The site on the mini-circle protein from Streptomycetaceae poses a problem of mixed chemistry. Its helices present tryptophan and histidine rings, while its loops place glycine, proline and leucine close to acidic residues and arginines. A binder must cover the nonpolar surfaces while accommodating both kinds of charge.

The target sequence was: MPPAGGSRDRQRDLRPPESADGEKRTLLTFLDYLRESVVRKTEGVPDDAADTPLVPSGTSLFWLLRHLTAVELNWFVWAYEGHDGPPWEDEPQSGGETREQLVAAYSDAIARANAVIEACDDLERPGARSLRSTPPPTMRWVLVHMIEETGRHAGHADILRELHDGSVGR

The starting minibinder, of 74 residues, was: SDSFESWATPEQLEVAIERLADAMIAADENGLDVQKEGGKAMDEFHDGFNESEMVKVMRAAWERMEEYKARKAQ

Modelled complex:
């Protein structure tokens, strides 16, 4: 088995900013930190390696990007805002994808999600619908869920990156 | 929350798609709230699927609903 990357690289341990002005800003700051963490873990990984599962379940760094892109759109745009159409899938496009394409799609989804978040002036207001059978959750709930979801997957990205080339850190 | 691990078989996904689409179509035929009736159908299988699988089911059912609406409009 060839050595990973030829040399080890240790990523800086980054932390969420410690100051915030209010609740919505605080939640979005934590979500942004996690969004950035996932993207950073894909940097410097060749496309074919990033799309290669490193665990038996079939998960890869690229799968995490596709999945989080879909989750951003599905909770903020489809569910909360009530987008007219079906929800977004997290399946790969035929013909393969590059890191640049996946990061750009994630960035676009984030921009759309942020527009919904910024337009919301009441964190207690329920959205249009739910991705589940329960009543539509509030913006506060969606933000907390997205922090939980993105944080869990950032942890998965940490392990996948370490398996790839030994890189550690947040 | 989501998992990269599949919870359902292809057959379970197909059954769920059919049940959801049938519920949505029946709701429209009877003048009922399609989203509400679809939600009731989803209650019967929601816990058996992860979020990615639920999205697949919802998307496929939406496509069948669009085909039904196209036939109805003829």
């Amino acid at each position: 088995m060839p050595p990973a990357g030829g040399s080890r690289d240790r990523q800086r341990d980054l932390r969420p900013p410690e100051s915030a002005d209010g609740e919505k800003r605080t939640l979005l700051t934590f979500l942004d930190y996690l969004r950035e963490s996932v993207v950073r873990k894909t940097e410097g990984v060749p496309d074919d390696a990033a799309d290669t599962p490193l665990v038996p379940s079939g998960t890869s760094l690229f799968w995490l990007l596709r999945h989080l892109t879909a989750v951003e759109l599905n909770w903020f745009v489809w569910a909360y805002e009530g987008h007219d159409g079906p929800p977004w899938e997290d399946e790969p496009q035929s013909g393969g994808e590059t890191r640049e394409q996946l990061v750009a799609a994630y960035s676009d989804a984030i921009a759309r999600a942020n527009a919904v978040i910024e337009a919301c002036d009441d964190l207690e207001r329920p959205g249009a619908r739910s991705l589940r059978s329960t009543p539509p959750p509030t913006m506060r709930w969606v933000l907390v869920h997205m922090i939980e979801e993105t944080g869990r997957h950032a942890g998965h990205a940490d392990i996948l990156r370490e398996l790839h080339d030994g890189s550690v850190g947040r | 929350s989501d998992s990269f691990e599949s919870w359902a078989t292809p057959e379970q996904l197909e059954v769920a798609i059919e049940r959801l689409a049938d519920a949505m179509i029946a709701a429209d035929e009877n003048g009922l709230d399609v989203q509400k009736e679809g939600g009731k159908a989803m209650d019967e299988f929601h816990d058996g699927f992860n979020e990615s699988e639920m999205v697949k089911v919802m998307r496929a059912a939406w496509e069948r609903m669009e085909e039904y609406k196209a036939r109805k409009a003829q």

All structures and changes in binding were computed predictions, and none was checked by experiment.

## Step 1: M42E/D43K/R59S

The M42E/D43K/R59S variant came out behind the starting design in the prediction and was dropped. On the binder's second helix, Asp43 had hydrogen-bonded to target Ser133, whereas neither Lys43 nor Glu42 found a steady partner. On the third helix, Arg59 had lain against target Pro86, bonded to the Pro87 backbone and paired with Glu89; serine only grazed the prolines. The binder also shifted. Losing arginine's reach and charge plausibly mattered, though the edits were not separated.

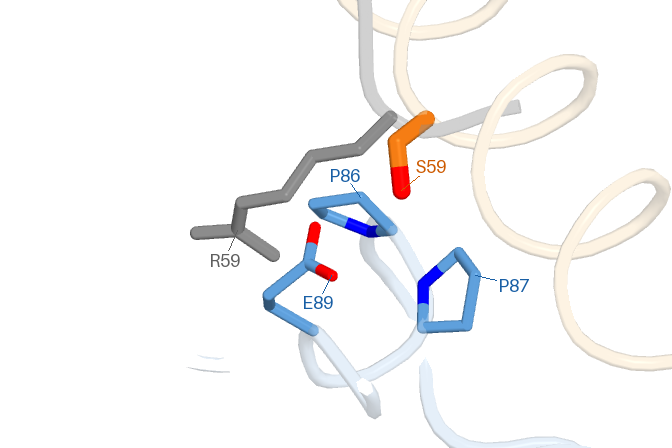
R59S beside target Pro86, Pro87 and Glu89, with the old side chain gray, the new one orange and target residues blue. These views use one predicted model apiece and draw its polar contacts as dashes; a bond that most other predictions lack is treated as absent in the text.

## Step 2: D2V

D2V came out level in the prediction, so the parent sequence, the best design so far, was retained. In the binder's N-terminal loop, Asp2 had hydrogen-bonded to target His67 and Arg152 but sat near the like charge of Glu149. Valine made no lasting contact. Relief of repulsion may have offset the lost bonds.

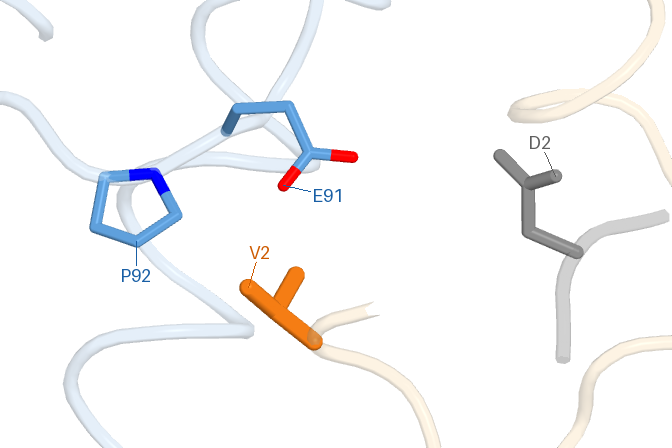
D2V, with the old binder laid onto the new pose, near target Glu91 and Pro92.

## Step 3: F4W/R59V/W62M

The prediction put F4W/R59V/W62M far behind, and it was discarded. Binder Phe4 had rested on target Thr59 and Trp63; tryptophan left Trp63 and met Ser57, Thr59 and His156. Binder Val59 touched target Pro87 but could supply neither arginine's hydrogen bond nor its salt bridge, while binder Met62 kept the contact with target Pro86 and added Gly85. The pose moved. Removal of Arg59 again accompanied a setback, although any of these edits could have contributed.

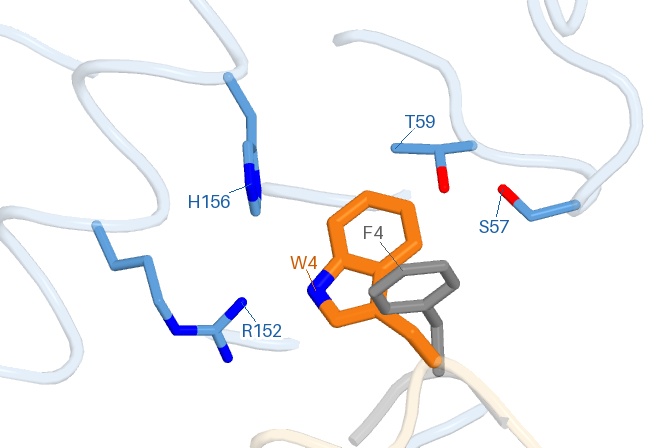
F4W, with the old binder laid onto the new pose, among target Ser57, Thr59, Arg152 and His156.

## Step 4: E51D/K56E

With E51D/K56E, both in the third helix, the design stayed roughly even in the prediction and was not adopted. Binder Glu51 had been close to target Glu149, whereas the shorter Asp51 paired with target Arg132. Reversing the charge of binder Lys56 removed its salt bridge to target Glu91, and in the shifted pose binder Arg59 lost its pairing with Glu89. The electrostatic gains and losses may have cancelled.

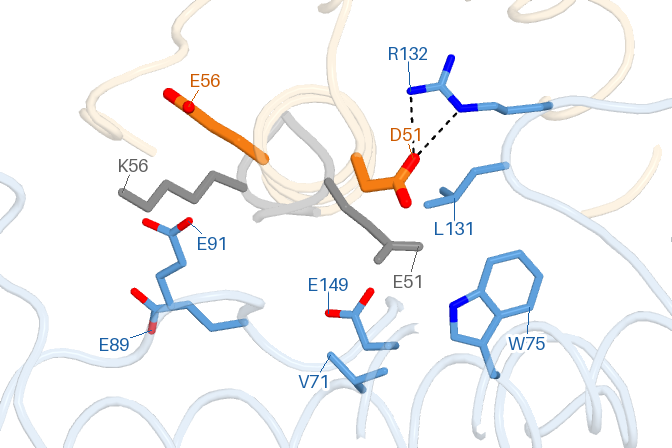
E51D/K56E with target residues including Glu89, Glu91, Arg132 and Glu149.

## Step 5: F4H/S52L

F4H/S52L finished about level with the parent sequence in the prediction and was set aside. Binder His4 kept a ring against target Trp63, touched Gly58 and hydrogen-bonded to the Ser57 backbone. Binder Leu52 replaced serine's hydrogen bond to target Asp90 with packing against Asp90 and His67. Together, these seem to have been exchanges of similar worth.

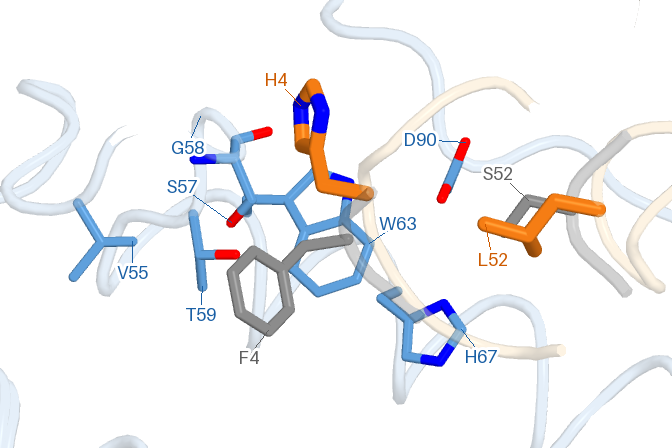
F4H/S52L with target residues including Ser57, Gly58, Trp63, His67 and Asp90.

## Step 6: F4K/E5K/H46M

F4K/E5K/H46M came out ahead in the prediction and became the parent sequence. Binder Lys4 lay along target Gly58 and Trp63, its backbone bonding to Thr59. Binder Lys5 stayed against target Ser57, as glutamate had, and added a hydrogen bond between their backbones. In the second helix, Met46 touched target Arg132 as histidine had.

Nearby, binder Ser1 gained a backbone bond to target His153, and binder Asp2 no longer sat close to Glu149. A better seated N-terminal loop is a reasonable explanation, but no single edit can be credited.

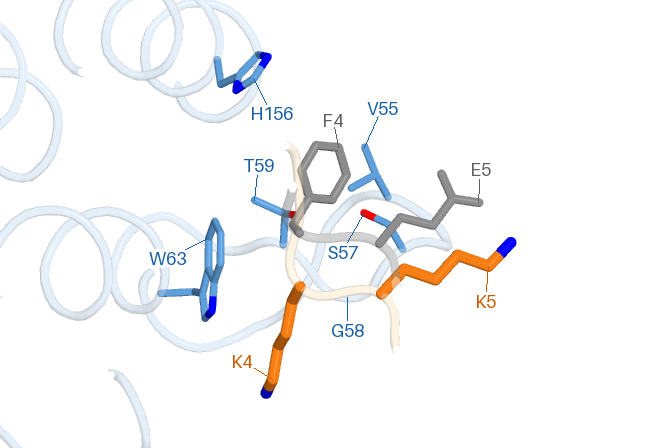
F4K/E5K with target residues including Ser57, Gly58, Thr59 and Trp63.

## Step 7: K4G/D43P

K4G/D43P fell behind the new parent sequence in the prediction and was rejected. Binder Gly4 lost lysine's hold on the target, and as the pose shifted, binder Lys5 left target Ser57. Binder Pro43 gave up aspartate's bonds to target Ser133 and its contact with Arg132. Glycine loosens a chain and proline tends to disrupt a helix, so either could have been responsible.

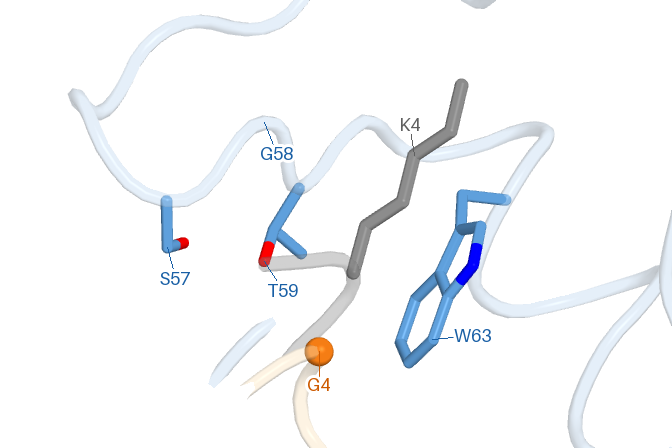
K4G beside target Ser57, Gly58, Thr59 and Trp63.

## Step 8: Q35F

The single edit Q35F moved the design ahead in the prediction and was carried forward. In the binder's second helix, Gln35 had rested only on target Arg129. Phenylalanine kept that contact and also reached Trp78, Gly85 and Pro86. Its flat, nonpolar ring probably suited the tryptophan and proline surfaces better than an amide did, enough to outweigh packing lost elsewhere, including that of binder Met58 on target Trp78.

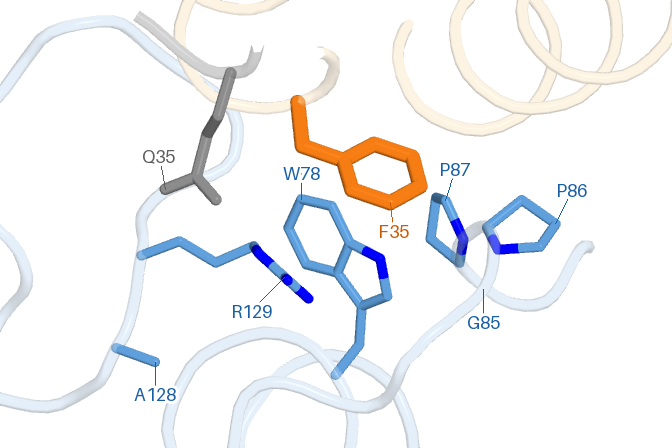
Q35F with target residues including Trp78, Gly85, Pro86 and Arg129.

## Step 9: K5Q/F35M/R59Q

K5Q/F35M/R59Q landed far behind in the prediction, leaving the parent sequence in place. Binder Gln5 lost target Ser57, and binder Met35 retained target Trp78 and Arg129 but not Gly85 or Pro86. Binder Gln59 preserved the bond to the target's Pro87 backbone yet also let go of Pro86. The pose changed, and thinner coverage of two target loops at once may explain the large decline.

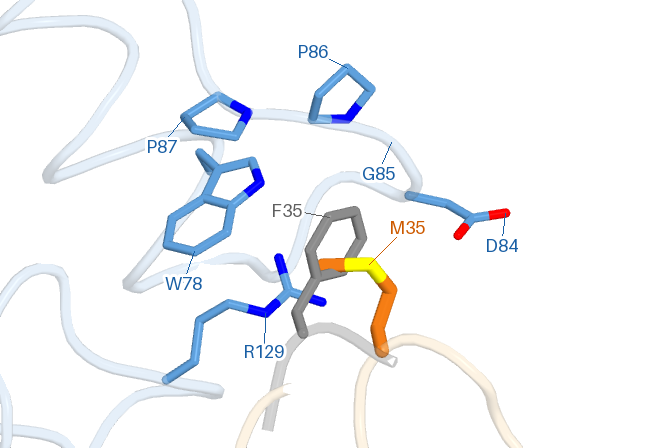
F35M with target residues including Trp78, Gly85, Pro86 and Arg129.

## Step 10: S3P/K5A/M42A

In the prediction, S3P/K5A/M42A came out behind and was not kept. Binder positions 3 and 42 were marginal to the interface before and after. The clearest local change was at Ala5, which only brushed target Ser57 and lacked the backbone bond seen with lysine. That loss may have contributed, as may proline's restriction of the loop.

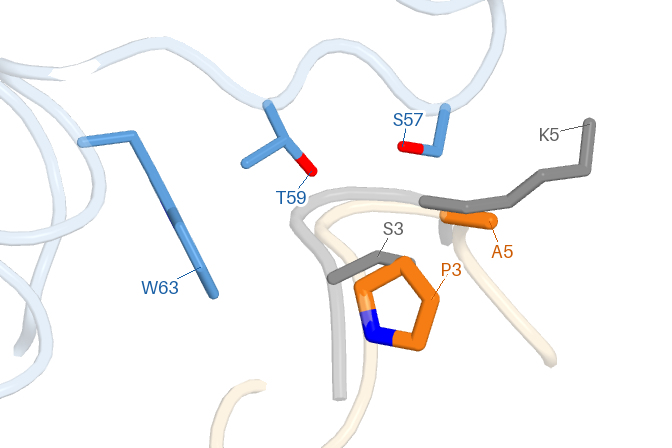
S3P/K5A beside target Ser57, Thr59 and Trp63.

## Step 11: V55I

V55I left the design behind the parent sequence in the prediction, so valine stayed. In the binder's third helix, isoleucine kept valine's contacts with target Pro87 and Glu89 and added Leu131. However, backbone bonds disappeared from binder Ser1 to target His67 and His153, and from binder Lys4 to target Thr59. The extra bulk may have disturbed the seating of the N-terminal loop indirectly.

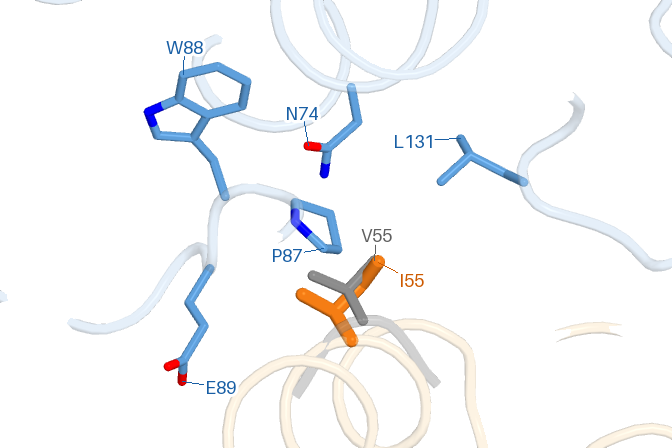
V55I with target residues including Pro87, Glu89 and Leu131.

## Step 12: M54L/K56A

The prediction placed M54L/K56A behind, and neither edit was retained. Binder position 54 remained at the fringe of the interface, while Ala56 forfeited lysine's salt bridge to target Glu91. Binder Ser1 also lost its bonds to the target histidines. Since the same salt bridge vanished in step 4 without a net predicted cost, its loss may be only part of the explanation.

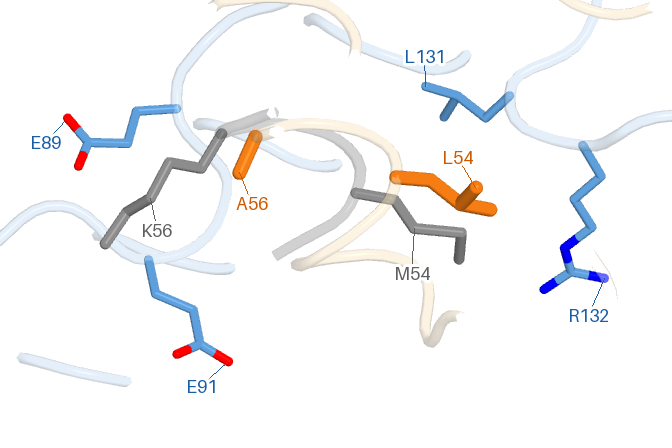
M54L/K56A near target Glu89, Glu91, Leu131 and Arg132.

## Step 13: S3F/D43N

S3F/D43N ended up behind in the prediction and went no further. Binder Ser3 had only skimmed the target, and phenylalanine found no stable resting place. Binder Asn43 still hydrogen-bonded to target Ser133 and now touched Arg132, but lacked aspartate's bond to the Ser133 backbone. A carboxylate may fit this loop better, although binder Lys4, beside the other edit, also lost its bond to target Thr59.

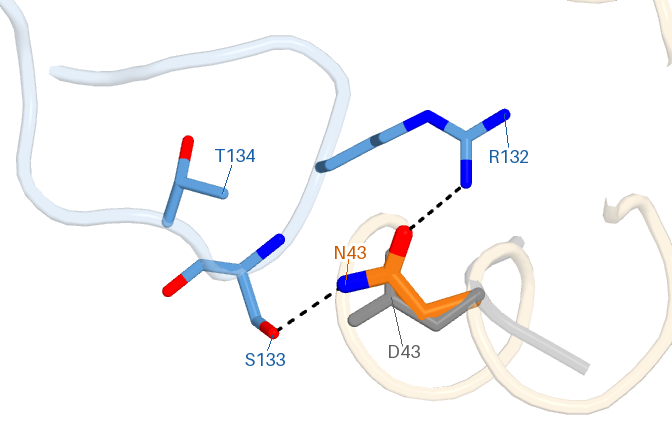
D43N beside target Arg132, Ser133 and Thr134.

## Step 14: K4P/M46H

K4P/M46H came out ahead in the prediction and replaced the parent sequence. Binder Pro4 gave up lysine's backbone bond but fitted against target Ser57, Gly58, Thr59 and Trp63. The restored binder His46 both touched and hydrogen-bonded to target Arg132, where methionine had only packed. Binder Gly39 also gained a backbone bond to target Ser133. Proline may have steadied the loop while histidine improved the polar fit, but their shares are unknown.

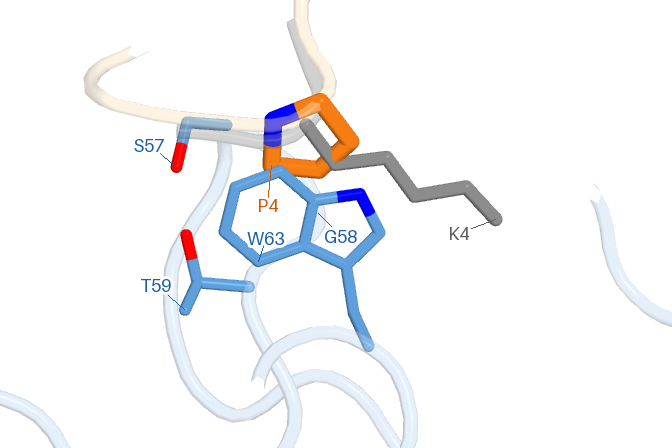
K4P against target Ser57, Gly58, Thr59 and Trp63.

## Step 15: M58S

M58S roughly tied with the parent sequence in the prediction, and methionine was kept. From the binder's third helix, Met58 had spanned target Trp78, Pro87 and Leu131, whereas serine reached only Pro87. The contacts do not explain why this loss was tolerated.

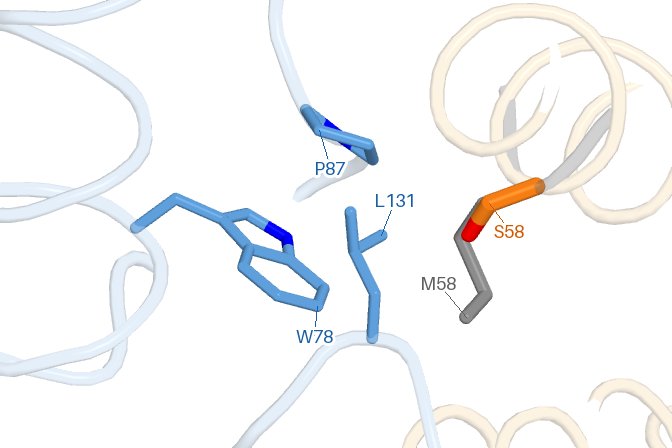
M58S near target Trp78, Pro87 and Leu131.

## The resulting design

The best design was that of step 14, which came out far ahead of the start in the prediction and differed from it by F4P/E5K/Q35F.

Its sequence was: SDSPKSWATPEQLEVAIERLADAMIAADENGLDVFKEGGKAMDEFHDGFNESEMVKVMRAAWERMEEYKARKAQ

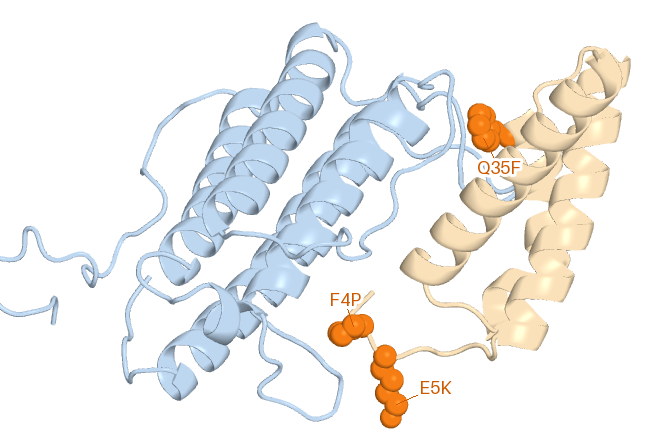
The final complex, with the target pale blue, the binder pale orange and side chains that differ from the start as orange spheres.

The predictions favored an aromatic ring at binder position 35, covering target Trp78, Gly85, Pro86 and Arg129; this was the only gain traced to a single edit. They also favored an N-terminal loop seated against target Ser57 to Thr59 and Trp63, best with binder Pro4 and Lys5, although both arrived with other edits and Lys5 had no steady contact in the final model.

The favored polar groups on the binder were Asp43 for target Ser133, His46 for target Arg132, Lys56 for target Glu91, and a long Arg59 along target Pro86 to Glu89. Valine was preferred to isoleucine at binder position 55, while positions 2 and 58 tolerated the replacements tried. On the weaker evidence of combined edits, the predictions argued against glycine or tryptophan at binder position 4, proline or phenylalanine at position 3, and replacing Lys5, Asp43 or Arg59.